# Reading mutations in a nanobody against a RelE/ParE family toxin

The target is a RelE/ParE family toxin from a type II toxin-antitoxin system of Streptomyces. All structures here, and the effects of all mutations, are computed rather than measured.

Target: MRRCRVVYDPVAEKAHDAMPPRIRRRFDEVLAGTLATDPYGHGSSPVGGERDRRDATVDDVIIRYYVSGSVSTVTVVRVIRAEL

Starting nanobody: QVQLVESGGGSVQAGGSLRLSCAASGSTSSIVVMGWFRQAPGKEREGVAALLVSNGKTYYANSVKGRFTVSLDNAKNTVYLQMNSLKPEDTALYYCAAVTADPSDKDSIRDAAYWGQGTQVTVSA

Backbone model:
């Protein structure tokens, strides 16, 4: 299976690590099985007409990320919870 | 900077319907999630619905599921809350909230930094 490496910039990493552990584990599982295998799929949308600058949802969490296809890398720059 | 203005509140009889609007202005292309919250007198503010701009996914509090629908008109930068089968317990001040992609912004809609002034909904028995 082709799978992108997922990395977090400092702001996104802090928000990721601040999630309650159960929510974070579910988020990591879903991300690995969806966007990491197809970063342009799974309801992902380009931002500002830039193909490789994307917004998507993973479970109940919104991420903004960049896709570096030549090195199979997803770089997450924002993690935002939709918790009501 | 984002500004949010709610409208569409009013008084209705139980069983009636209202549609609330939240018009966003300013740096609206950076908005990633918009939500509706409400606060009744003497109660804590509670989440009602949210919409994720990236794919249109919606979330609802259990108390409103099946009766309320949140939607977005991207062209107008406006989110709507269609409220059907209204009950007296839906009486509250309704607020719109937003979180942007800006690295300095909040990481949850519940803790959003951008809020409207609120619009009153009153449901008579």
């Amino acid at each position: 299976m082709r799978r992108c490496r997922v990395v977090y910039d400092p702001v996104a990493e802090k928000a990721h690590d601040a999630m309650p552990p159960r929510i974070r584990r579910r988020f990591d599982e879903v991300l690995a099985g969806t966007l990491a295998t197809d970063p342009y799929g799974h309801g992902s949308s380009p931002v500002g007409g830039e193909r490789d600058r994307r917004d998507a949802t993973v479970d109940d969490v919104i991420i903004r990320y960049y896709v570096s296809g030549s090195v199979s890398t997803v770089t997450v720059v924002r993690v935002i919870r939709a918790e009501l | 900077q984002v500004q949010l203005v709610e409208s569409g509140g009013g008084s209705v009889q139980a069983g009636g319907s209202l549609r609330l609007s939240c018009a966003a202005s300013g740096s609206t292309s950076s908005i990633v999630v918009m939500g509706w919250f409400r606060q009744a007198p003497g109660k804590e503010r509670e989440g009602v619905a949210a919409l994720l701009v990236s794919n249109g996914k919606t979330y609802y509090a259990n108390s409103v599921k099946g009766r309320f629908t949140v939607s977005l008109d991207n062209a107008k930068n406006t989110v709507y809350l269609q409220m059907n089968s209204l009950k007296p317990e839906d009486t509250a001040l309704y607020y719109c909230a937003a979180v942007t992609a800006d690295p300095s912004d909040k990481d949850s809609i519940r803790d959003a930094a951008y809020w409207g002034q609120g619009t009153q909904v009153t449901v008579s028995a």

Residues are numbered sequentially along each chain, not by an antibody scheme.

The nanobody sits across the target's strands and C-terminal tail. From CDR1, V32 and V33 rest against target I62, with V32 also meeting target I80. CDR2 covers target S45, D55, T57 and D60. CDR3 surrounds target R78 with backbone hydrogen bonds, touches a helix at target V11 and A15, and pairs its backbone with target R81. Beyond that, binder R110 forms a salt bridge with target E83.

Each variant is built on the best design so far, called the template, and compared with it.

## 1. Y59F, I109N, R110K

With Y59F, I109N and R110K, the binder is predicted to fall far short of the template. No reliable pose emerges. Phenylalanine lacks the hydroxyl with which Y59 could bond to target D60, asparagine replaces a hydrophobic group against target A82, and lysine offers target E83 fewer hydrogen bond donors than arginine. Any of these could matter.

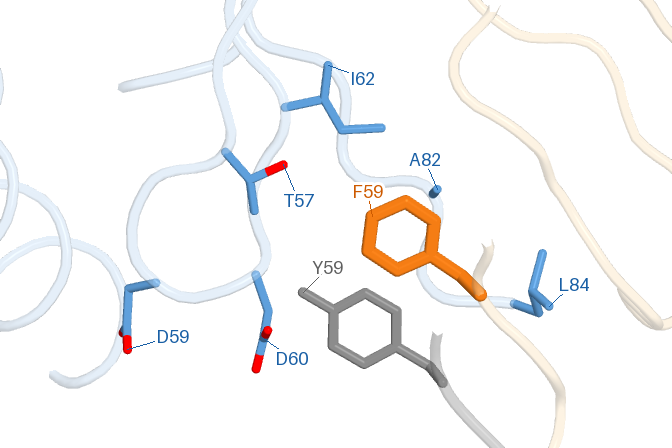
Y59F near target D60, I62 and A82, with the old side chain gray, the new one orange and target residues blue. These views use one predicted model apiece and draw its polar contacts as dashes; the text counts only contacts that most of the models share.

## 2. K57N, K106H, R110Y

Here the binder carries K57N, K106H and R110Y, and its predicted binding is much poorer. H106 keeps the backbone bond to target R78. However, N57 gives up the salt bridge to target D60, and Y110 has no lasting contact where arginine held target E83 and L84. Removing positive charges opposite acidic residues is a plausible cause.

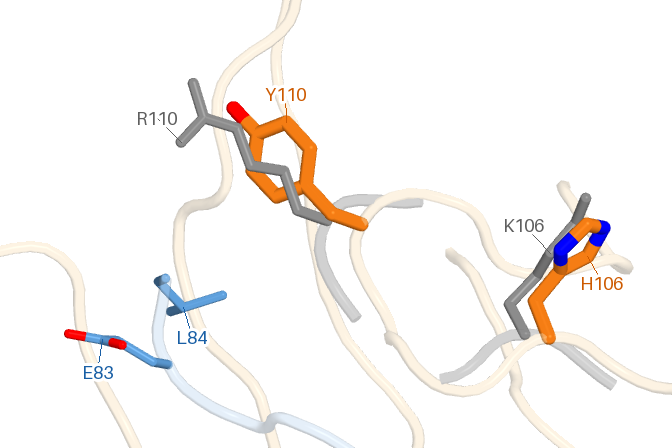
R110Y and K106H, with target E83 and L84.

## 3. S108T

Against the target, S108T makes for a worse predicted binder. Both serine and threonine only graze target I80 and R81. Elsewhere, binder I109 gains contact with target L84 while binder V33 leaves target I62. These shifts do not clearly explain the decline.

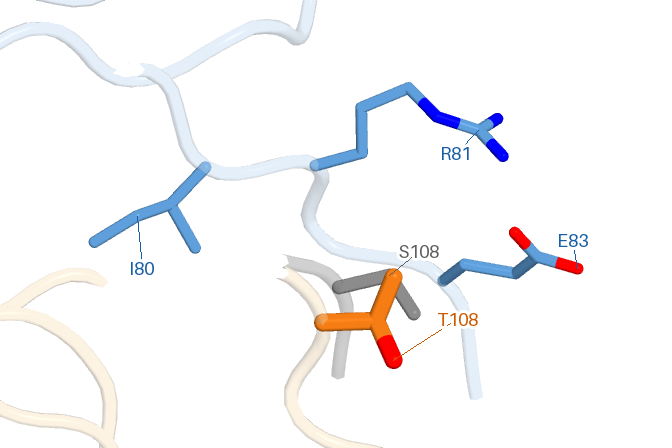
S108T beside target I80, R81 and E83.

## 4. S54L

With S54L, the binder is expected to perform about like the template. Serine's backbone bond to target S45 disappears, while leucine lies against target D55 and A56. Binder A50 also reaches target L84, and binder P103 leaves target V11. Gains and losses may cancel, and the template stays.

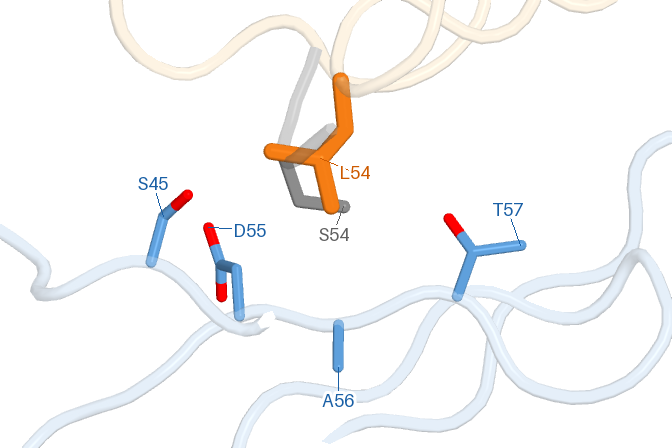
S54L near target S45, D55 and A56.

## 5. V32I

This variant carries V32I and outperforms the template in predicted binding. Valine touches target I62 and I80, whereas isoleucine touches target R64 and I80. One extra carbon probably fits the space between these side chains better while preserving the branched, hydrophobic shape. V32I joins the template.

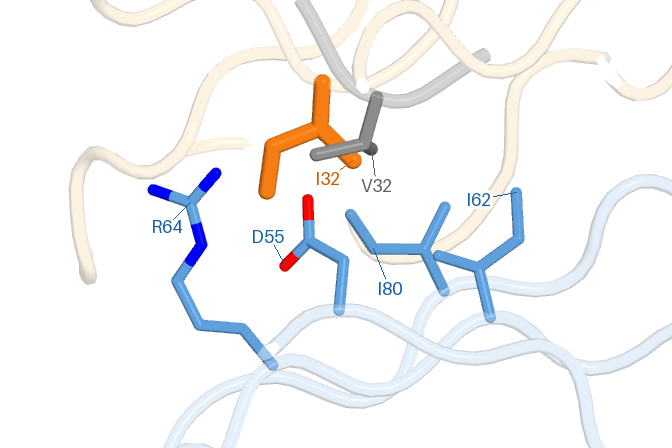
V32I among target I62, R64 and I80.

## 6. D105G

D105G leaves predicted binding essentially unchanged. Aspartate only brushes target R78, as does glycine, so the acidic side chain seems to contribute little. Binder R110 gains a backbone bond with target E83, while binder A101 loses its bond to target R78. The template keeps D105.

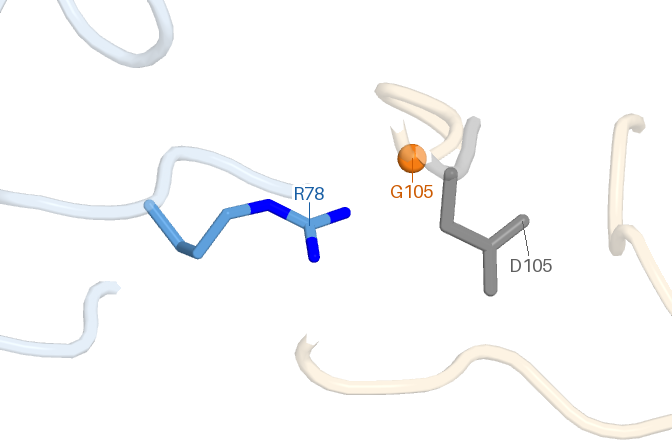
D105G beside target R78.

## 7. T100R, K106I, S108T

With T100R, K106I and S108T, the binder is predicted to outperform the template. Positions 100 and 106 still bond to target R78 through their backbones, which different side chains can allow. T108 now lies against target R81 and E83, binder S104 bonds to target R78, and binder R110 pairs its backbone with target E83.

All three mutations are carried forward, with the credit undivided. S108T alone was unfavorable earlier, so its effect may depend on its neighbors.

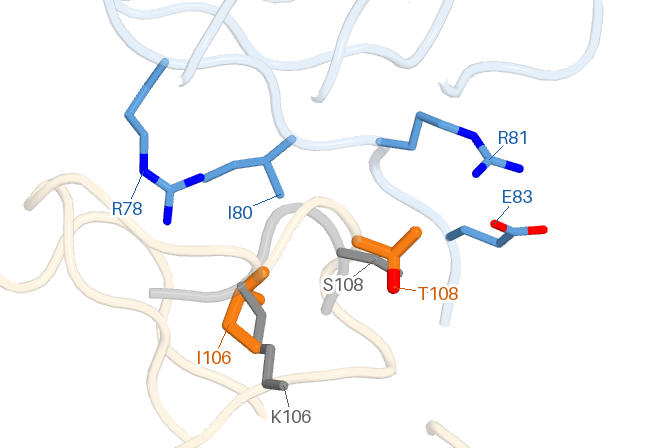
S108T and K106I, with target R78, R81 and E83.

## 8. I32F, A101T, I109V

Here the binder carries I32F, A101T and I109V, and falls far below the template in predicted binding. F32 spreads onto target I62 and R78, and T101 keeps its backbone bond. V109 still pairs with target R81 but trades target A82 and L84 for I80. Binder D102, P103 and R110 also lose contacts, suggesting that the altered shapes unsettle CDR3.

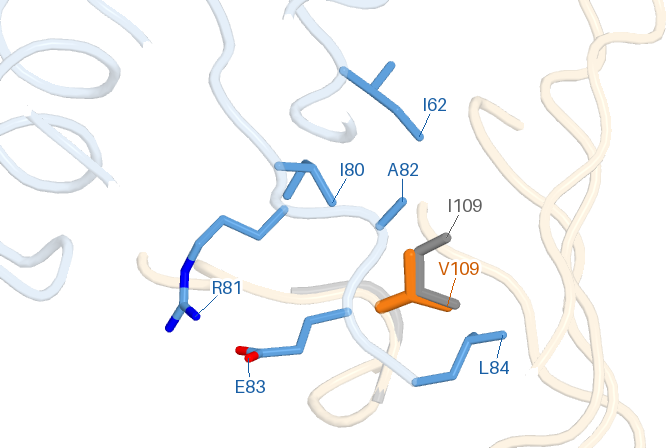
I109V near target I80, R81, A82 and L84.

## 9. T108A

T108A makes for a far worse predicted binder. Threonine rests against target R81 and E83, but with alanine the complex has no dependable pose. This lone mutation shows that position 108 matters in this template. Beyond providing contact, a side chain branched at its beta carbon may favor the extended backbone that pairs with the target.

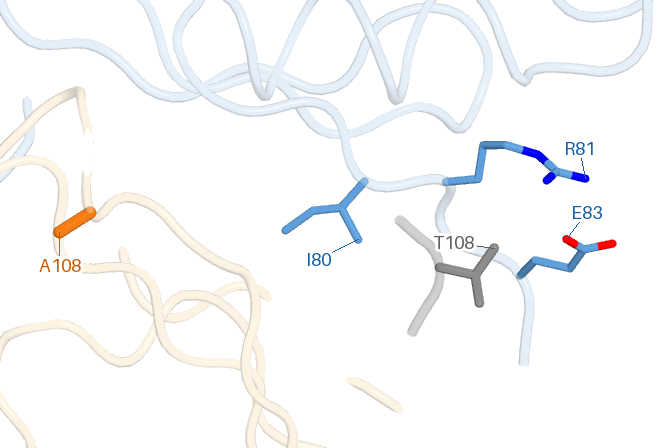
T108A laid onto the earlier design's pose, beside target R81 and E83.

## 10. R100T, I106K, R110N

With R100T, I106K and R110N, the binder is predicted to trail the template badly. The reversions at 100 and 106 preserve their backbone bonds to target R78. Short, neutral N110 bonds to the backbone of target E83 but gives up the salt bridge and the hold on target L84. That loss is a likely contributor, though the reversions may also cost something.

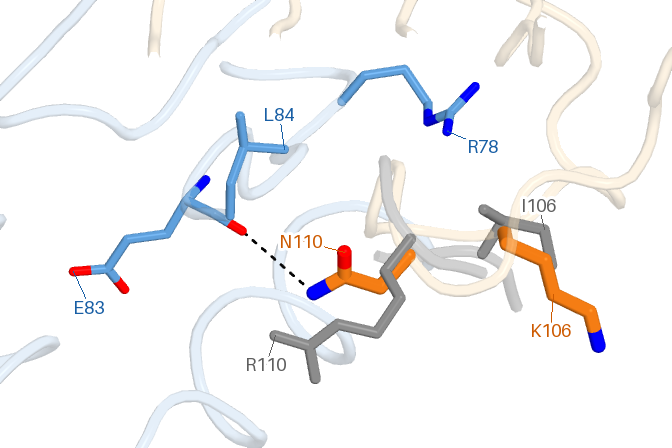
R110N and I106K, with target R78, E83 and L84.

## 11. S54V, D107H, T108Y

This variant carries S54V, D107H and T108Y, and is expected to bind much less well. H107 adds contact with target A15, and Y108 adds a hydrogen bond to target R81. Valine, however, cannot keep serine's bond to target D55, and binder Y59 loses target T57 and I62. The local gains in CDR3 appear not to offset a loosened CDR2.

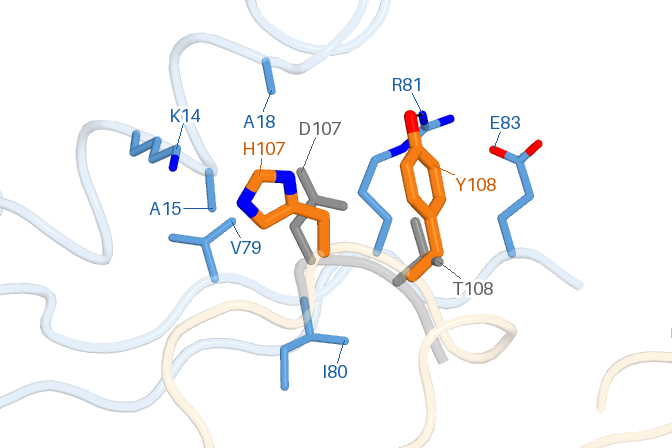
D107H and T108Y near target A15, R81 and E83.

## 12. I32F, T108L, I109R

Against the target, I32F, T108L and I109R make for a far weaker binder in the prediction. The pose is too uncertain to assign new contacts. All three remove beta-branched side chains from the interface, and arginine puts a charge where I109 lay against nonpolar target A82 and L84. Their separate effects are unknown.

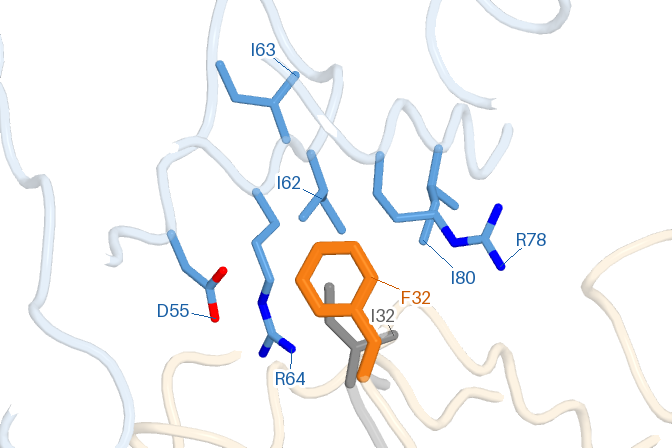
I32F near target I62, R64 and I80.

## 13. I31L, I106V, T108V

With I31L, I106V and T108V, the binder is predicted to surpass the template. Position 31 has no persistent target contact before or after, and V106 keeps the backbone bond to target R78. V108 retains contact with target R81, though not E83. Valine keeps threonine's shape without its hydroxyl, which may suit the hydrocarbon stem of that arginine.

The contacts do not establish the cause, especially as binder R110 now sits near the like charge of target R81. All three mutations enter the template.

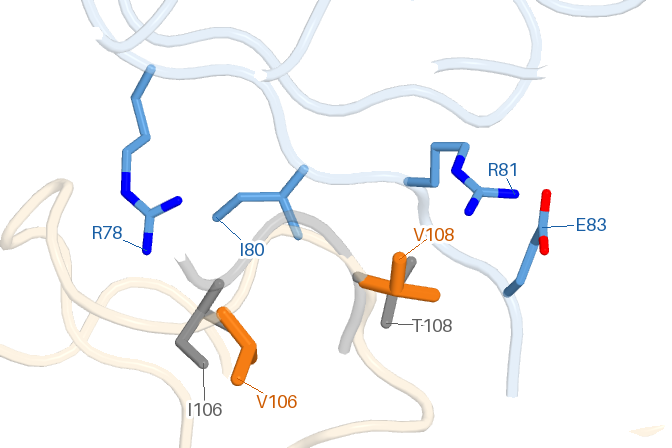
T108V and I106V, with target R78, R81 and E83.

## 14. S54N, A101R, D107I

Here the binder carries S54N, A101R and D107I, and predicted binding drops sharply. No trustworthy pose remains. In the template, S54 bonds to target D55, A101 to target R78, and D107 to the backbone of target R81. A long, positive side chain at 101 might be repelled by target R78, but the other mutations could be equally responsible.

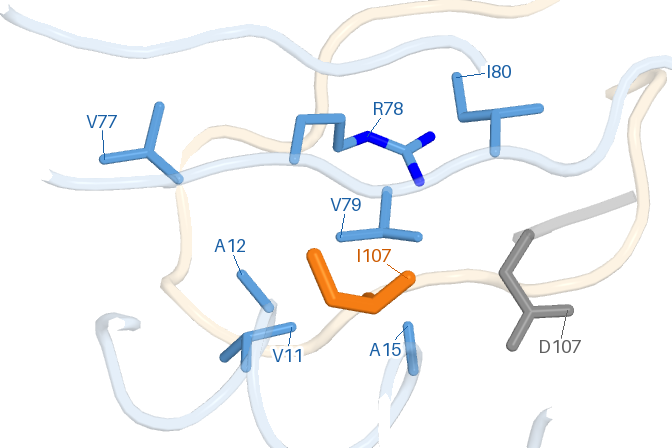
D107I laid onto the earlier design's pose, near target V11, A15 and V79.

## 15. Y59S, R100L, D105E

Y59S, R100L and D105E make for a much worse predicted binder. In this template, Y59 bonds to target T57 and covers target I62 and A82, while little serine only skims target D60 and L84. L100 keeps its backbone bond, and E105 just brushes target K14. Losing the ring plausibly leaves a gap, and binder R110 also loses part of its hold on the target's tail.

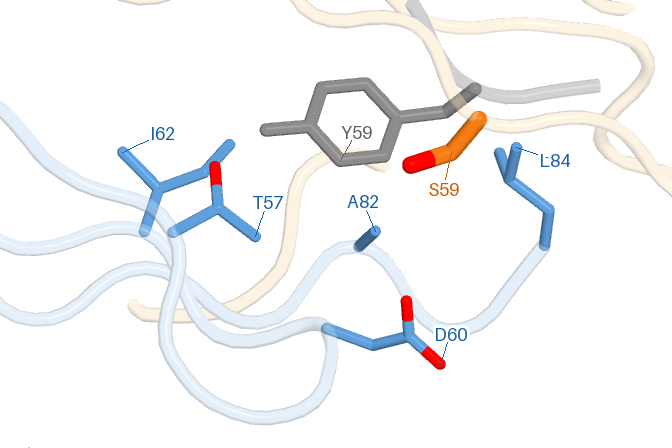
Y59S near target T57, D60, I62 and A82.

## 16. R100Q, I109D, R110N

With R100Q, I109D and R110N, the binder is expected to perform far below the template. Its placement becomes uncertain. The mutations remove two positive charges, including the partner of target E83, and put an acid where isoleucine met target A82. This probably suits the target's acidic tail poorly.

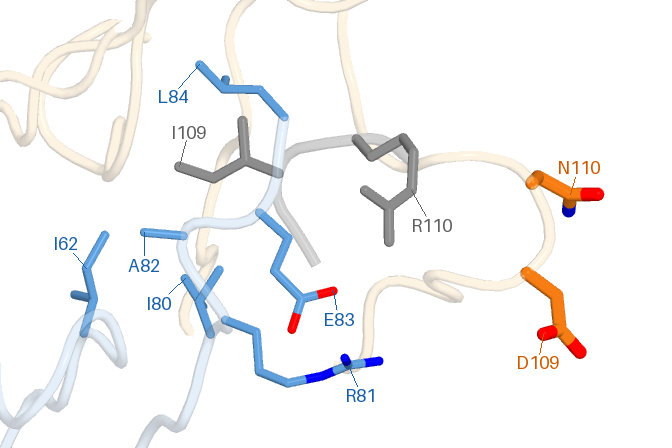
I109D and R110N laid onto the earlier design's pose, near target A82, E83 and L84.

## 17. L52V, S54L, R110N

This variant carries L52V, S54L and R110N, and lags far behind in predicted binding. It has no convincing pose. Valine shortens the side chain lying against target D55 and I62, leucine cannot keep serine's bond to target D55, and asparagine cannot form the salt bridge to target E83. S54L was tolerated in an earlier template, which casts more suspicion on the other two.

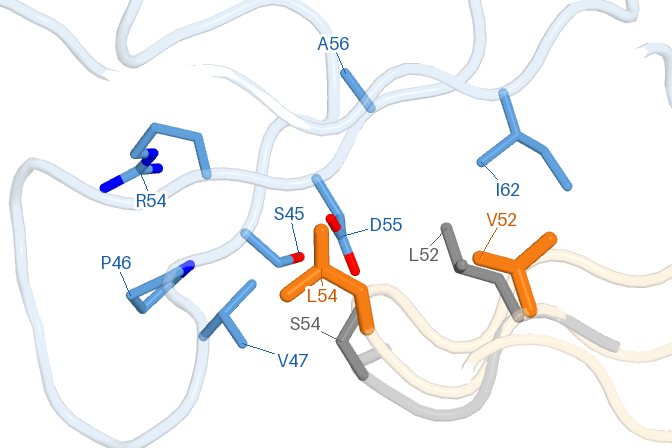
S54L and L52V laid onto the earlier design's pose, near target S45, D55 and I62.

## 18. L52R, Y59E, I109Y

Against the target, L52R, Y59E and I109Y make for a far poorer predicted binder. Again the pose is unresolved. Charges replace two residues that cover hydrophobic target I62, and a large ring replaces isoleucine beside target A82. Burying charge and crowding the interface are both plausible penalties.

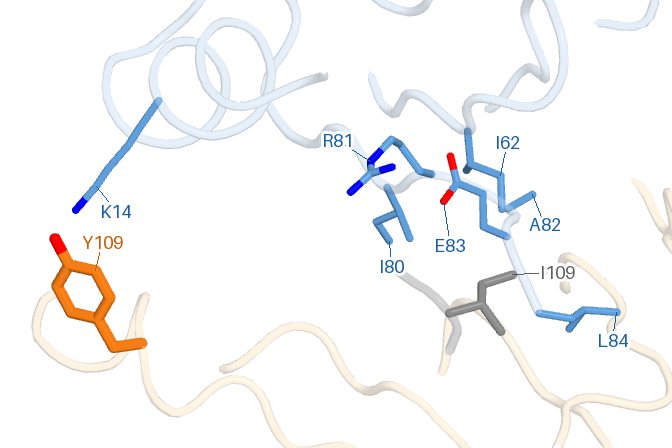
I109Y laid onto the earlier design's pose, near target R81, A82 and L84.

## 19. A101D, D105E, D107W

With A101D, D105E and D107W, the binder is predicted to underperform the template. Yet D101 forms salt bridges with target R53, R64 and R78, E105 pairs with target K14, and W107 spreads over target K14, A15 and A18. Position 101 loses its backbone bond to target R78, and binder P103 leaves target V11. The new contacts may not repay those losses and the cost of stripping water from charged groups.

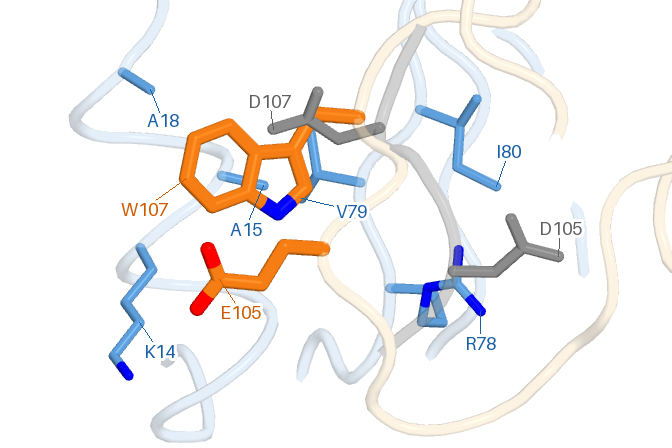
D107W and D105E near target K14, A15, A18 and R78.

## The resulting design

Variant 13 is the best overall, differing from the start by I31L, V32I, T100R, K106V and S108V. It is predicted to bind far better than the starting nanobody, with a confidently modelled interface.

Final nanobody: QVQLVESGGGSVQAGGSLRLSCAASGSTSSLIVMGWFRQAPGKEREGVAALLVSNGKTYYANSVKGRFTVSLDNAKNTVYLQMNSLKPEDTALYYCAAVRADPSDVDVIRDAAYWGQGTQVTVSA

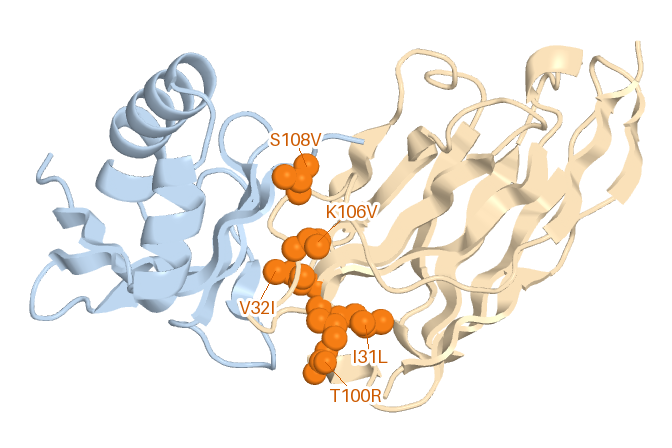
The final complex, with the target pale blue, the binder pale orange and side chains that differ from the start as orange spheres.

## What the predictions favor

The predictions favor a CDR3 that binds largely through its backbone. Binder positions 100, 101, 102 and 106 bond to target R78, while 107 and 109 pair with target R81. The best design has small alanine at 101 and valine at 106. At 108, beta-branched threonine or valine appears in the improved combinations, whereas alanine is strongly disfavored.

Around this core, the predictions favor isoleucine at binder position 32 against target I80, the only gain traced to a single mutation. They also support keeping binder L52 and Y59 over target I62, hydrophobic I109 against target A82, and positive R110 opposite target E83. Every variant replacing one of these four fares far worse, although each carries other mutations too. Binder positions 54 and 105 each tolerate the single substitution tried there.

The changes to avoid, by these predictions, are those that put charge on the hydrophobic patch, remove the partner of target E83 or disturb the CDR3 backbone bonds. Extra bulk and extra salt bridges can add contacts without improving predicted binding.